The target is a halobacterial output domain-containing protein.

Target sequence: MSFEKFDDAGSERGRPPGSDPMVSLRKSGSIGINRPALSAYFENDDGAIMYYDADDDQIGIEPVADNEADDAAYSVTKTDSGGTIAPKTFLERYDLVPDVTTQFDPRHDDEEGLVVVDLDDPMGTHGSAEDGGDEDGAE

Starting nanobody, numbered sequentially along the chain: EVQLVESGGGVVQPGGSLRLSCVASRIIVSKHRMAWYRQTPGNQRDWLATIYKSGTIIYADSVKGRFTVSRDNAKNTVYLQMNSLRPEDTALYYCRDHKEGYWGQGTLVTVSS

Folding the sequences together gives this model.
């Protein structure tokens, strides 16, 4: 095992399949789901019902097996690189279409059965977020 | 009801600097996703930058390196520091609370020699 251990030092760099789950909100009005998130939360599901929690500014995504069984469900389009949901009407209804494609670390809420995306806690953008941070009296 | 008041606009020469303020009432700026936009006549509002609850800031490519967002939680204020101003930065500048969808009334920045 001469060189496999160095991956721990760079675990968050160039994201190979099977790394951390990630959800992107795209400025086109679609939601991208990487392979790890797709495998973890949508492996046997082809549909998604969208929820918005305005108090906590969170999107909930309910995986459903068949997107045609419920009029509220959007299709989950699956490819080699992951999945896509095109819930543009939902995102526009709540003014959630981002100004720039933004990435999030999803969690699963076992009690609600939802994949939860916290809109106030992004991982970064395509290309990396800059941390300008809080400043006391930036006078 | 939520109010956002922008100030600090004015007339400045190219290469100059201005600092805009967005003072909020009835929300706490550190608990909301706050953003800056600008608008020139006949155009849609252009997004400039967003500061997230965590303090993470994301900038539009057109202003990255020249504009800096910060906030002062004690004053419930978000700032936009604008450096190396160009005539094309002339616009009405707005702040916005994304969570509740509120906009300010805007503050005018004019960059001219």
């Amino acid at each position: 095992m001469s060189f496999e251990k160095f991956d721990d030092a760079g675990s968050e760099r160039g994201r190979p399949p099977g790394s951390d789950p990630m959800v992107s909100l795209r400025k086109s009005g679609s939601i991208g789901i990487n392979r790890p998130a797709l495998s973890a939360y949508f492996e046997n599901d082809d549909g998604a019902i969208m929820y918005y929690d305005a108090d906590d500014d969170q999107i909930g995504i309910e995986p459903v097996a068949d997107n045609e069984a419920d009029d509220a469900a959007y299709s989950v389009t699956k490819t080699d690189s992951g999945g896509t949901i095109a819930p543009k009407t939902f995102l526009e209804r709540y003014d959630l279409v981002p100004d720039v494609t933004t990435q999030f670390d999803p969690r699963h809420d076992d009690e609600e059965g939802l994949v939860v995306v916290d809109l106030d806690d992004p991982m970064g953008t395509h290309g990396s977020a800059e941390d300008g941070g809080d400043e006391d009296g930036a006078e | 009801e939520v109010q956002l008041v922008e100030s600090g606009g004015g007339v400045v020469q190219p290469g100059g600097s201005l600092r805009l303020s967005c003072v909020a009432s009835r929300i706490i700026v550190s608990k909301h996703r706050m953003a800056w936009y600008r608008q020139t006549p006949g155009n849609q509002r252009d997004w400039l930058a967003t500061i997230y609850k965590s303090g993470t800031i994301i900038y539009a490519d057109s202003v990255k390196g020249r504009f800096t967002v910060s906030r002062d939680n004690a004053k419930n204020t978000v700032y936009l520091q604008m450096n190396s101003l160009r005539p094309e930065d002339t616009a009405l500048y707005y702040c916005r609370d994304h969570k509740e969808g509120y906009w300010g009334q805007g503050t005018l920045v004019t960059v001219s020699s």

All structures and binding outcomes here are computed predictions, not laboratory measurements.

By the model's reckoning, the Lys99→Arg mutant binds about as well as the parent sequence. In CDR3, lysine hydrogen-bonds to the backbone of target Asp55. Arginine keeps that bond and the positive charge, and also rests against target Asp57, but the substitution is not adopted.

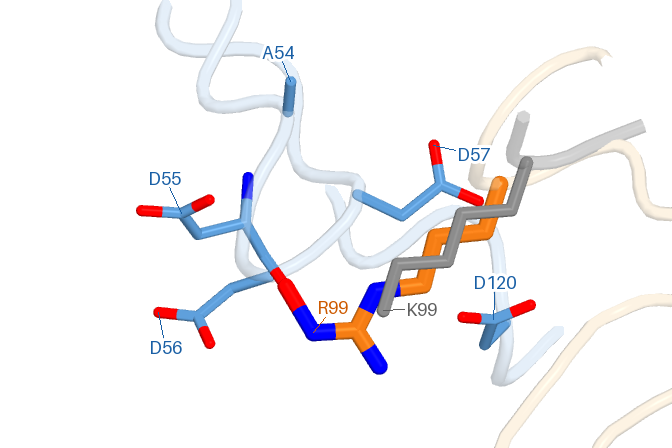
Lys99→Arg near target Asp55 and Asp57, with the old side chain gray, the new one orange and target residues blue. Dashes in these pictures mark polar contacts in a single prediction; the text follows the consensus of the predictions, so the two can differ.

Predicted binding is impaired in the Ile57→Lys mutant. This CDR2 isoleucine packs on target Gly132 and forms a backbone hydrogen bond with target Glu130. With lysine, the complex cannot be placed reliably. Either residue could make a backbone bond, so the flexible, charged side chain may be unsettling the loop.

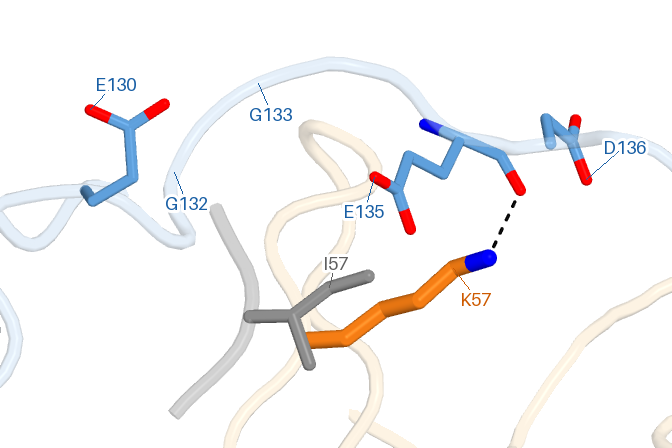
Ile57→Lys near target Glu130 and Gly132.

The Arg33→Leu mutant is expected to come out behind the parent sequence. From CDR1, arginine forms salt bridges with target Asp57 and Asp120 and hydrogen-bonds to the backbone of target Leu119. Leucine's side chain can do none of this, which probably explains why no dependable binding mode emerges.

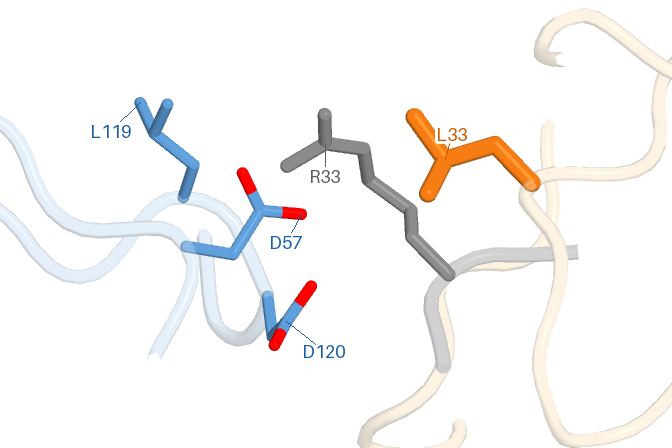
Arg33→Leu with target Asp57, Leu119 and Asp120.

With Arg33→Asp, the modelled complex seems more loosely bound, and its arrangement is uncertain. Aspartate is polar, but it would bring a negative charge to the target carboxylates that arginine pairs with. Polarity alone appears insufficient here.

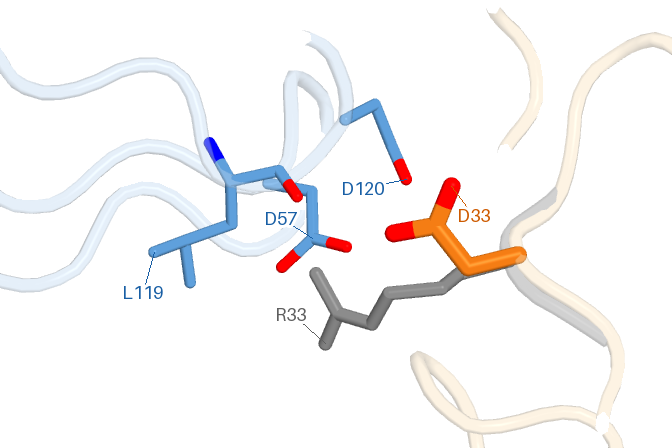
Arg33→Asp laid onto the parent's pose, beside target Asp57, Leu119 and Asp120.

The model rates the Tyr52→Phe mutant a weaker binder than the parent sequence. This CDR2 tyrosine lies against target Asp120 and Pro122. Phenylalanine keeps the ring, yet the docking becomes unreliable. The missing hydroxyl evidently matters, though the packing contacts do not show why.

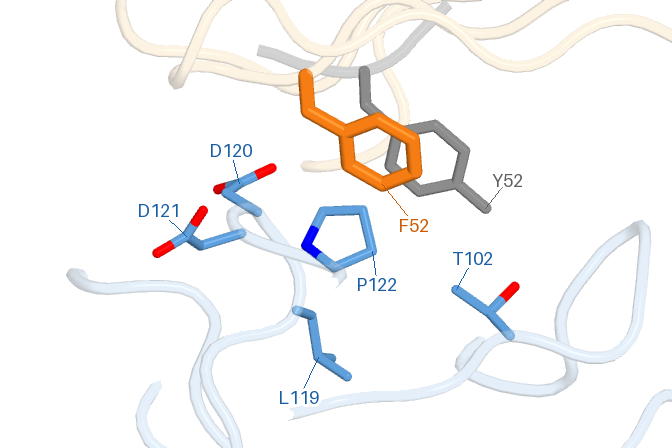
Tyr52→Phe near target Asp120 and Pro122.

For Ile57→Phe, computed binding is impaired, and the nanobody finds no convincing position. Phenylalanine is hydrophobic like isoleucine, so charge cannot be the only hazard here. A large ring may fit poorly where isoleucine meets target Glu130 and Gly132.

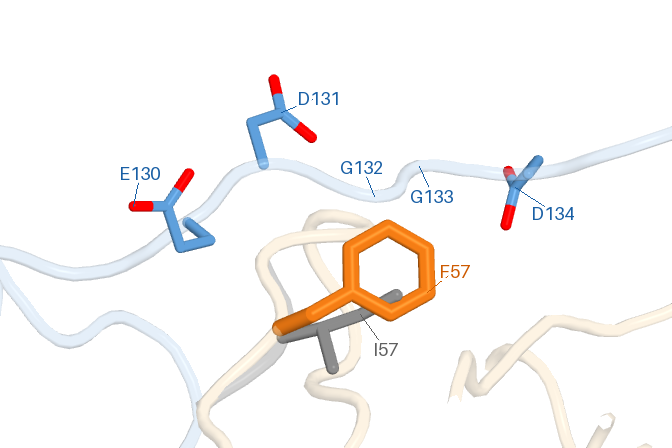
Ile57→Phe laid onto the parent's pose, near target Glu130 and Gly132.

A mutant combining Lys53→Ser, Ile58→Gln and Lys99→Arg is predicted to come out ahead, and it becomes the parent sequence. In CDR2, Ser53 packs on target Asp120 as lysine did. Gln58 keeps isoleucine's contact with target Thr125, reaches target Val100 and uses its amide to hydrogen-bond to target Thr102. Arg99 bonds to the backbone of target Ala54 instead of Asp55 and leans on target Asp57.

Elsewhere, binder Ser54 gains a backbone hydrogen bond with target Asp120, while binder Arg33 and Ile51 pack on target Leu119 and Gly133, respectively. Lys99→Arg was neutral alone, which hints that the CDR2 changes matter, but neither can be credited separately.

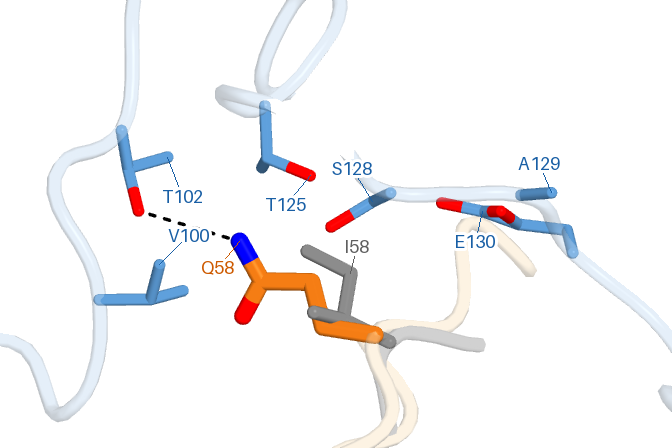
Ile58→Gln with target Val100, Thr102 and Thr125.

With Ser54→Asp, the predicted complex seems about as tightly bound, and the parent sequence is kept. This CDR2 serine hydrogen-bonds to the backbone of target Asp120 and touches target Asp121. Aspartate makes no lasting contact, and the nanobody docks differently, perhaps avoiding those like charges. A similar outcome can thus conceal a different interface.

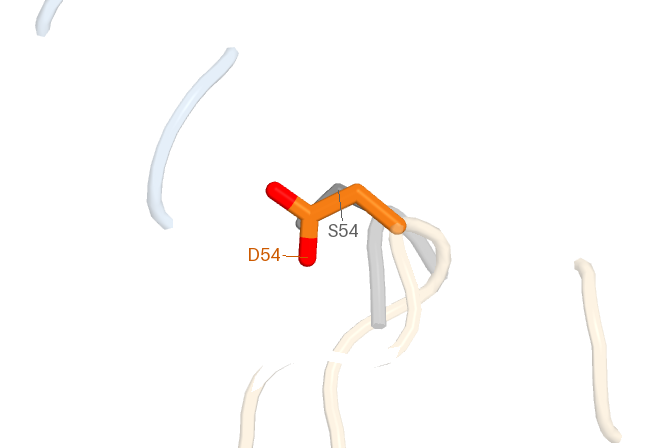
Ser54→Asp with the old binder laid onto the new pose, and no target residue close enough to be drawn.

By the model's estimate, the mutant with Tyr52→Trp, Ser53→Gly and Arg99→Ser is a far weaker binder. No trustworthy pose remains. Tryptophan may crowd target Asp120 and Pro122, glycine may loosen the loop beside Asp120, and serine lacks arginine's reach toward target Ala54 and Asp57. Their individual effects cannot be separated.

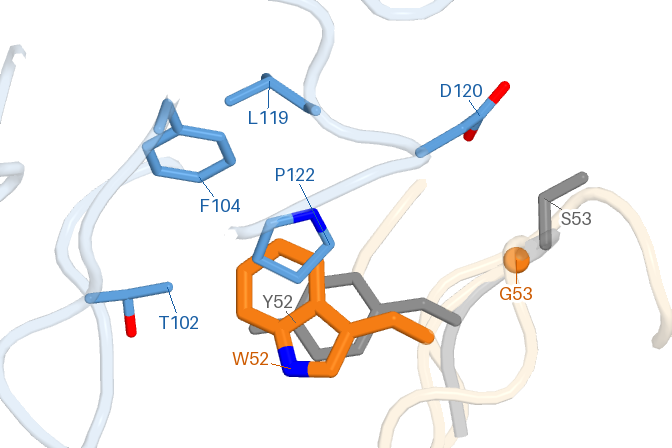
Tyr52→Trp and Ser53→Gly near target Asp120 and Pro122.

Predicted binding is improved in the His98→Leu mutant, which becomes the parent sequence. This CDR3 histidine hydrogen-bonds to target Asp99, whereas leucine has no consistent partner on the target. Binder Tyr59 also loses its contact with target Asp131. These losses do not explain the gain, but they show that a hydrogen bond is not always worth keeping.

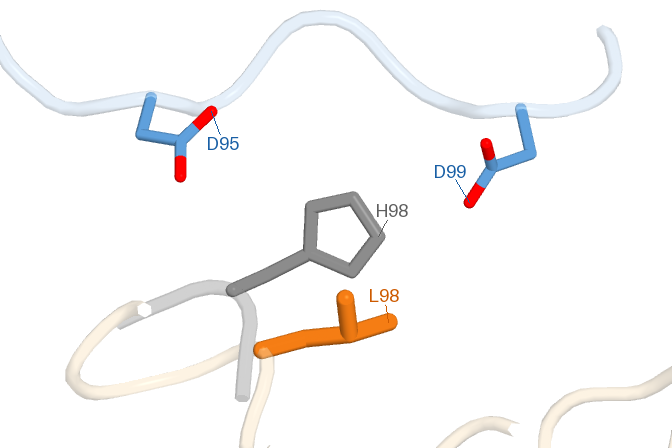
His98→Leu near target Asp95 and Asp99.

The Thr56→Ile mutant is expected to come out ahead of the parent sequence, and the substitution is carried forward. In CDR2, threonine packs on target Pro122 and Gly124. Isoleucine retains both and extends to target Thr125 and His126. It has the same branched shape but is longer and nonpolar, so it plausibly buries more of this target loop.

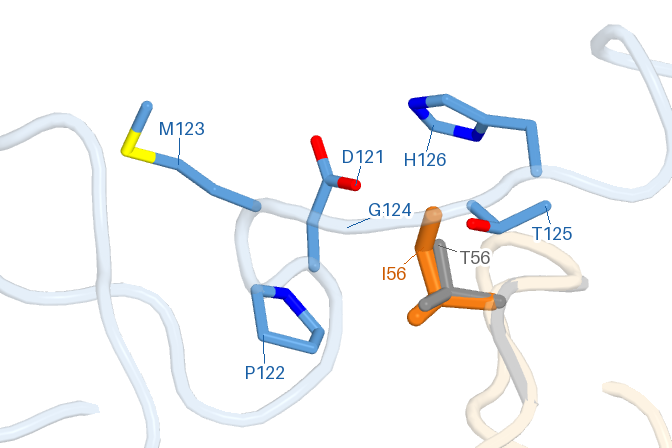
Thr56→Ile with the old binder laid onto the new pose, along target Pro122 to His126.

With Ile57→Thr, Gln58→Asp and Arg96→Pro together, the modelled complex seems much more loosely bound and has no well-defined arrangement. In the parent sequence, Ile57 now only grazes target Thr125, Gln58 engages target Val100 and Thr102, and Arg96 in CDR3 forms a salt bridge with target Asp95. Proline cannot make that bridge and restricts the backbone, while aspartate is shorter than glutamine and adds negative charge near an acidic surface. Any of the substitutions could contribute.

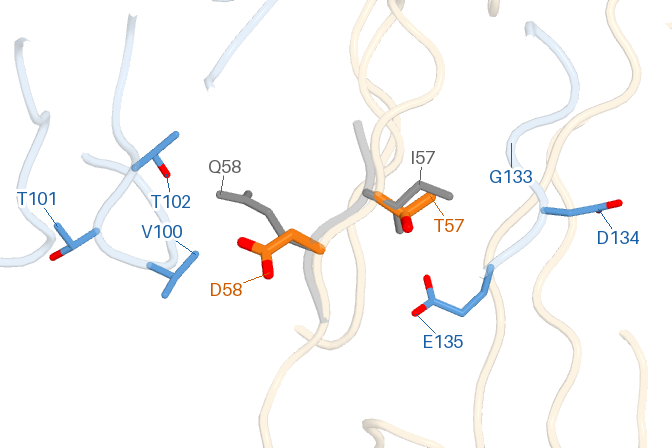
Gln58→Asp and Ile57→Thr laid onto the parent's pose, near target Val100, Thr102 and Gly133.

The model judges the mutant with Arg33→Lys, Gly55→Asp and Arg96→His a far weaker binder than the parent sequence. Lys33 preserves the salt bridge with target Asp57 but not the packing on target Leu119. In CDR2, the new aspartate keeps glycine's backbone bond with target Gly127. His96, shorter and mostly uncharged, loses the bridge to target Asp95. The pose shifts, and binder Ser53 and Ser54 lose their packing and backbone bond, respectively, with target Asp120. The damage is spread out, so no single cause can be named.

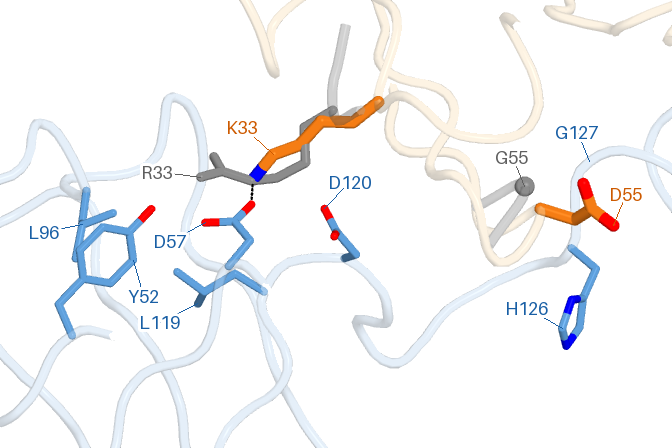
Arg33→Lys and Gly55→Asp with target Asp57, Leu119, Asp120 and Gly127.

For Arg33→Glu, Ile51→Val and Tyr59→Arg combined, computed binding is severely impaired, and the model cannot settle on a complex. In the parent's CDR2, Ile51 has no persistent target contact and Tyr59 just brushes target Glu135. Reversing the charge that pairs with target Asp57 is therefore the likeliest cause, consistent with Arg33→Asp, though it is not isolated here.

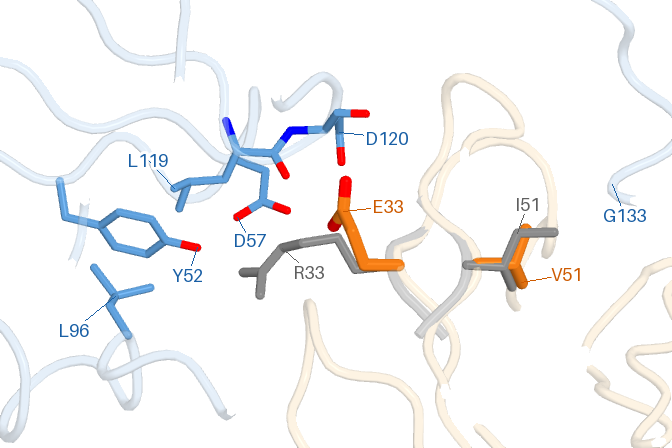
Arg33→Glu and Ile51→Val laid onto the parent's pose, near target Asp57, Leu119 and Gly133.

The Ile57→Leu mutant is predicted to come out about level with the parent sequence, which is retained. The pose shifts, and isoleucine's light touch on target Thr125 gives way to leucine packing on target Gly127. Unlike lysine and phenylalanine in the earlier parent, leucine preserves both size and aliphatic character, which may be why it is tolerated.

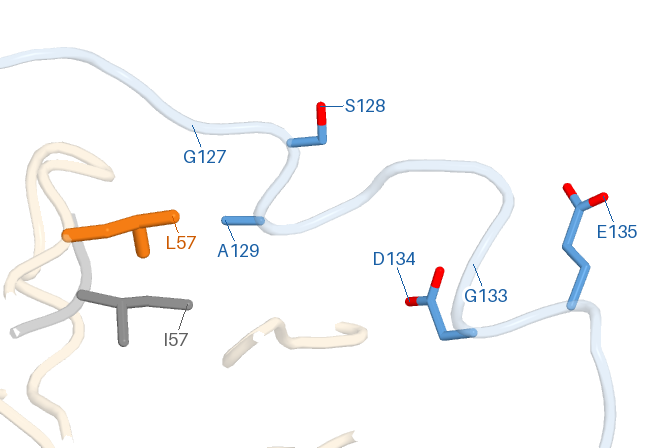
Ile57→Leu near target Gly127, Ser128 and Ala129.

With Arg33→Phe, Ile57→Lys and Gln58→Met, the computed complex seems far more loosely bound, and its geometry is unresolved. Phenylalanine cannot form a salt bridge with target Asp57, and methionine lacks the amide that bonds to target Thr102. Lysine at binder position 57 was already unfavorable alone. All three may share the blame.

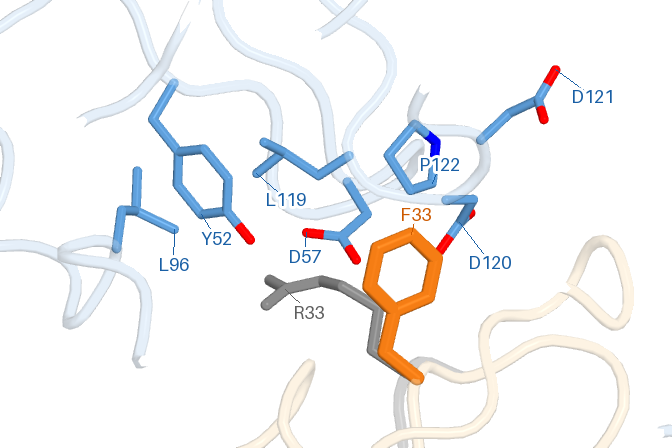
Arg33→Phe laid onto the parent's pose, near target Asp57, Leu119 and Asp120.

The best design overall carries Lys53→Ser, Thr56→Ile, Ile58→Gln, His98→Leu and Lys99→Arg. It is predicted to bind far better than the starting nanobody, through a confidently modelled interface.

Final sequence: EVQLVESGGGVVQPGGSLRLSCVASRIIVSKHRMAWYRQTPGNQRDWLATIYSSGIIQYADSVKGRFTVSRDNAKNTVYLQMNSLRPEDTALYYCRDLREGYWGQGTLVTVSS

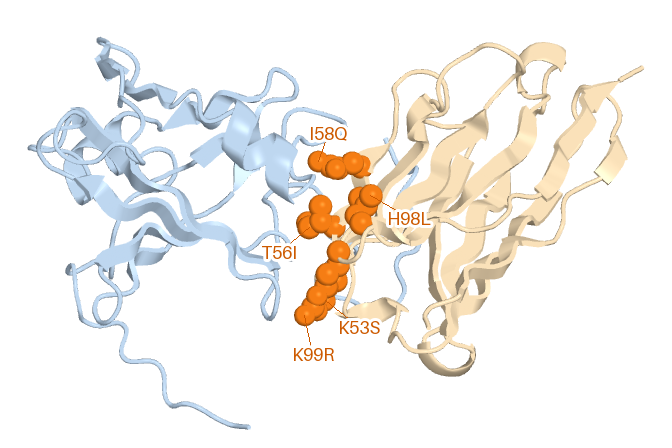
The whole final complex, with the target pale blue, the binder pale orange and side chains that differ from the start as orange spheres.

Against this target, the predictions favor long, positively charged side chains facing its aspartates. Binder Arg33 pairs with target Asp57, binder Arg96 pairs with target Asp95, and arginine or lysine at binder position 99 reaches the backbone of target Asp55. In the framework, the aromatic Tyr37 and Trp47 rest on target Asp99, with Tyr37 hydrogen-bonding to it and Trp47 also covering target Val100. Neither was varied.

CDR2 follows the target loop from Asp120 to Gly127. Here the favored design has tyrosine at binder position 52, small serines at 53 and 54, a backbone bond from Gly55, and hydrophobic isoleucine at 56. Position 57 suits isoleucine or leucine, and glutamine at 58 supplies an amide for target Thr102. In CDR3, leucine is preferred to histidine at 98 despite making no steady contact.

The predictions argue against replacing binder Arg33, especially with an acidic or hydrophobic residue, removing the hydroxyl of Tyr52, or putting lysine or phenylalanine at 57. Losing binder Arg96 or Gln58 also looks risky, although that evidence comes only from combined substitutions.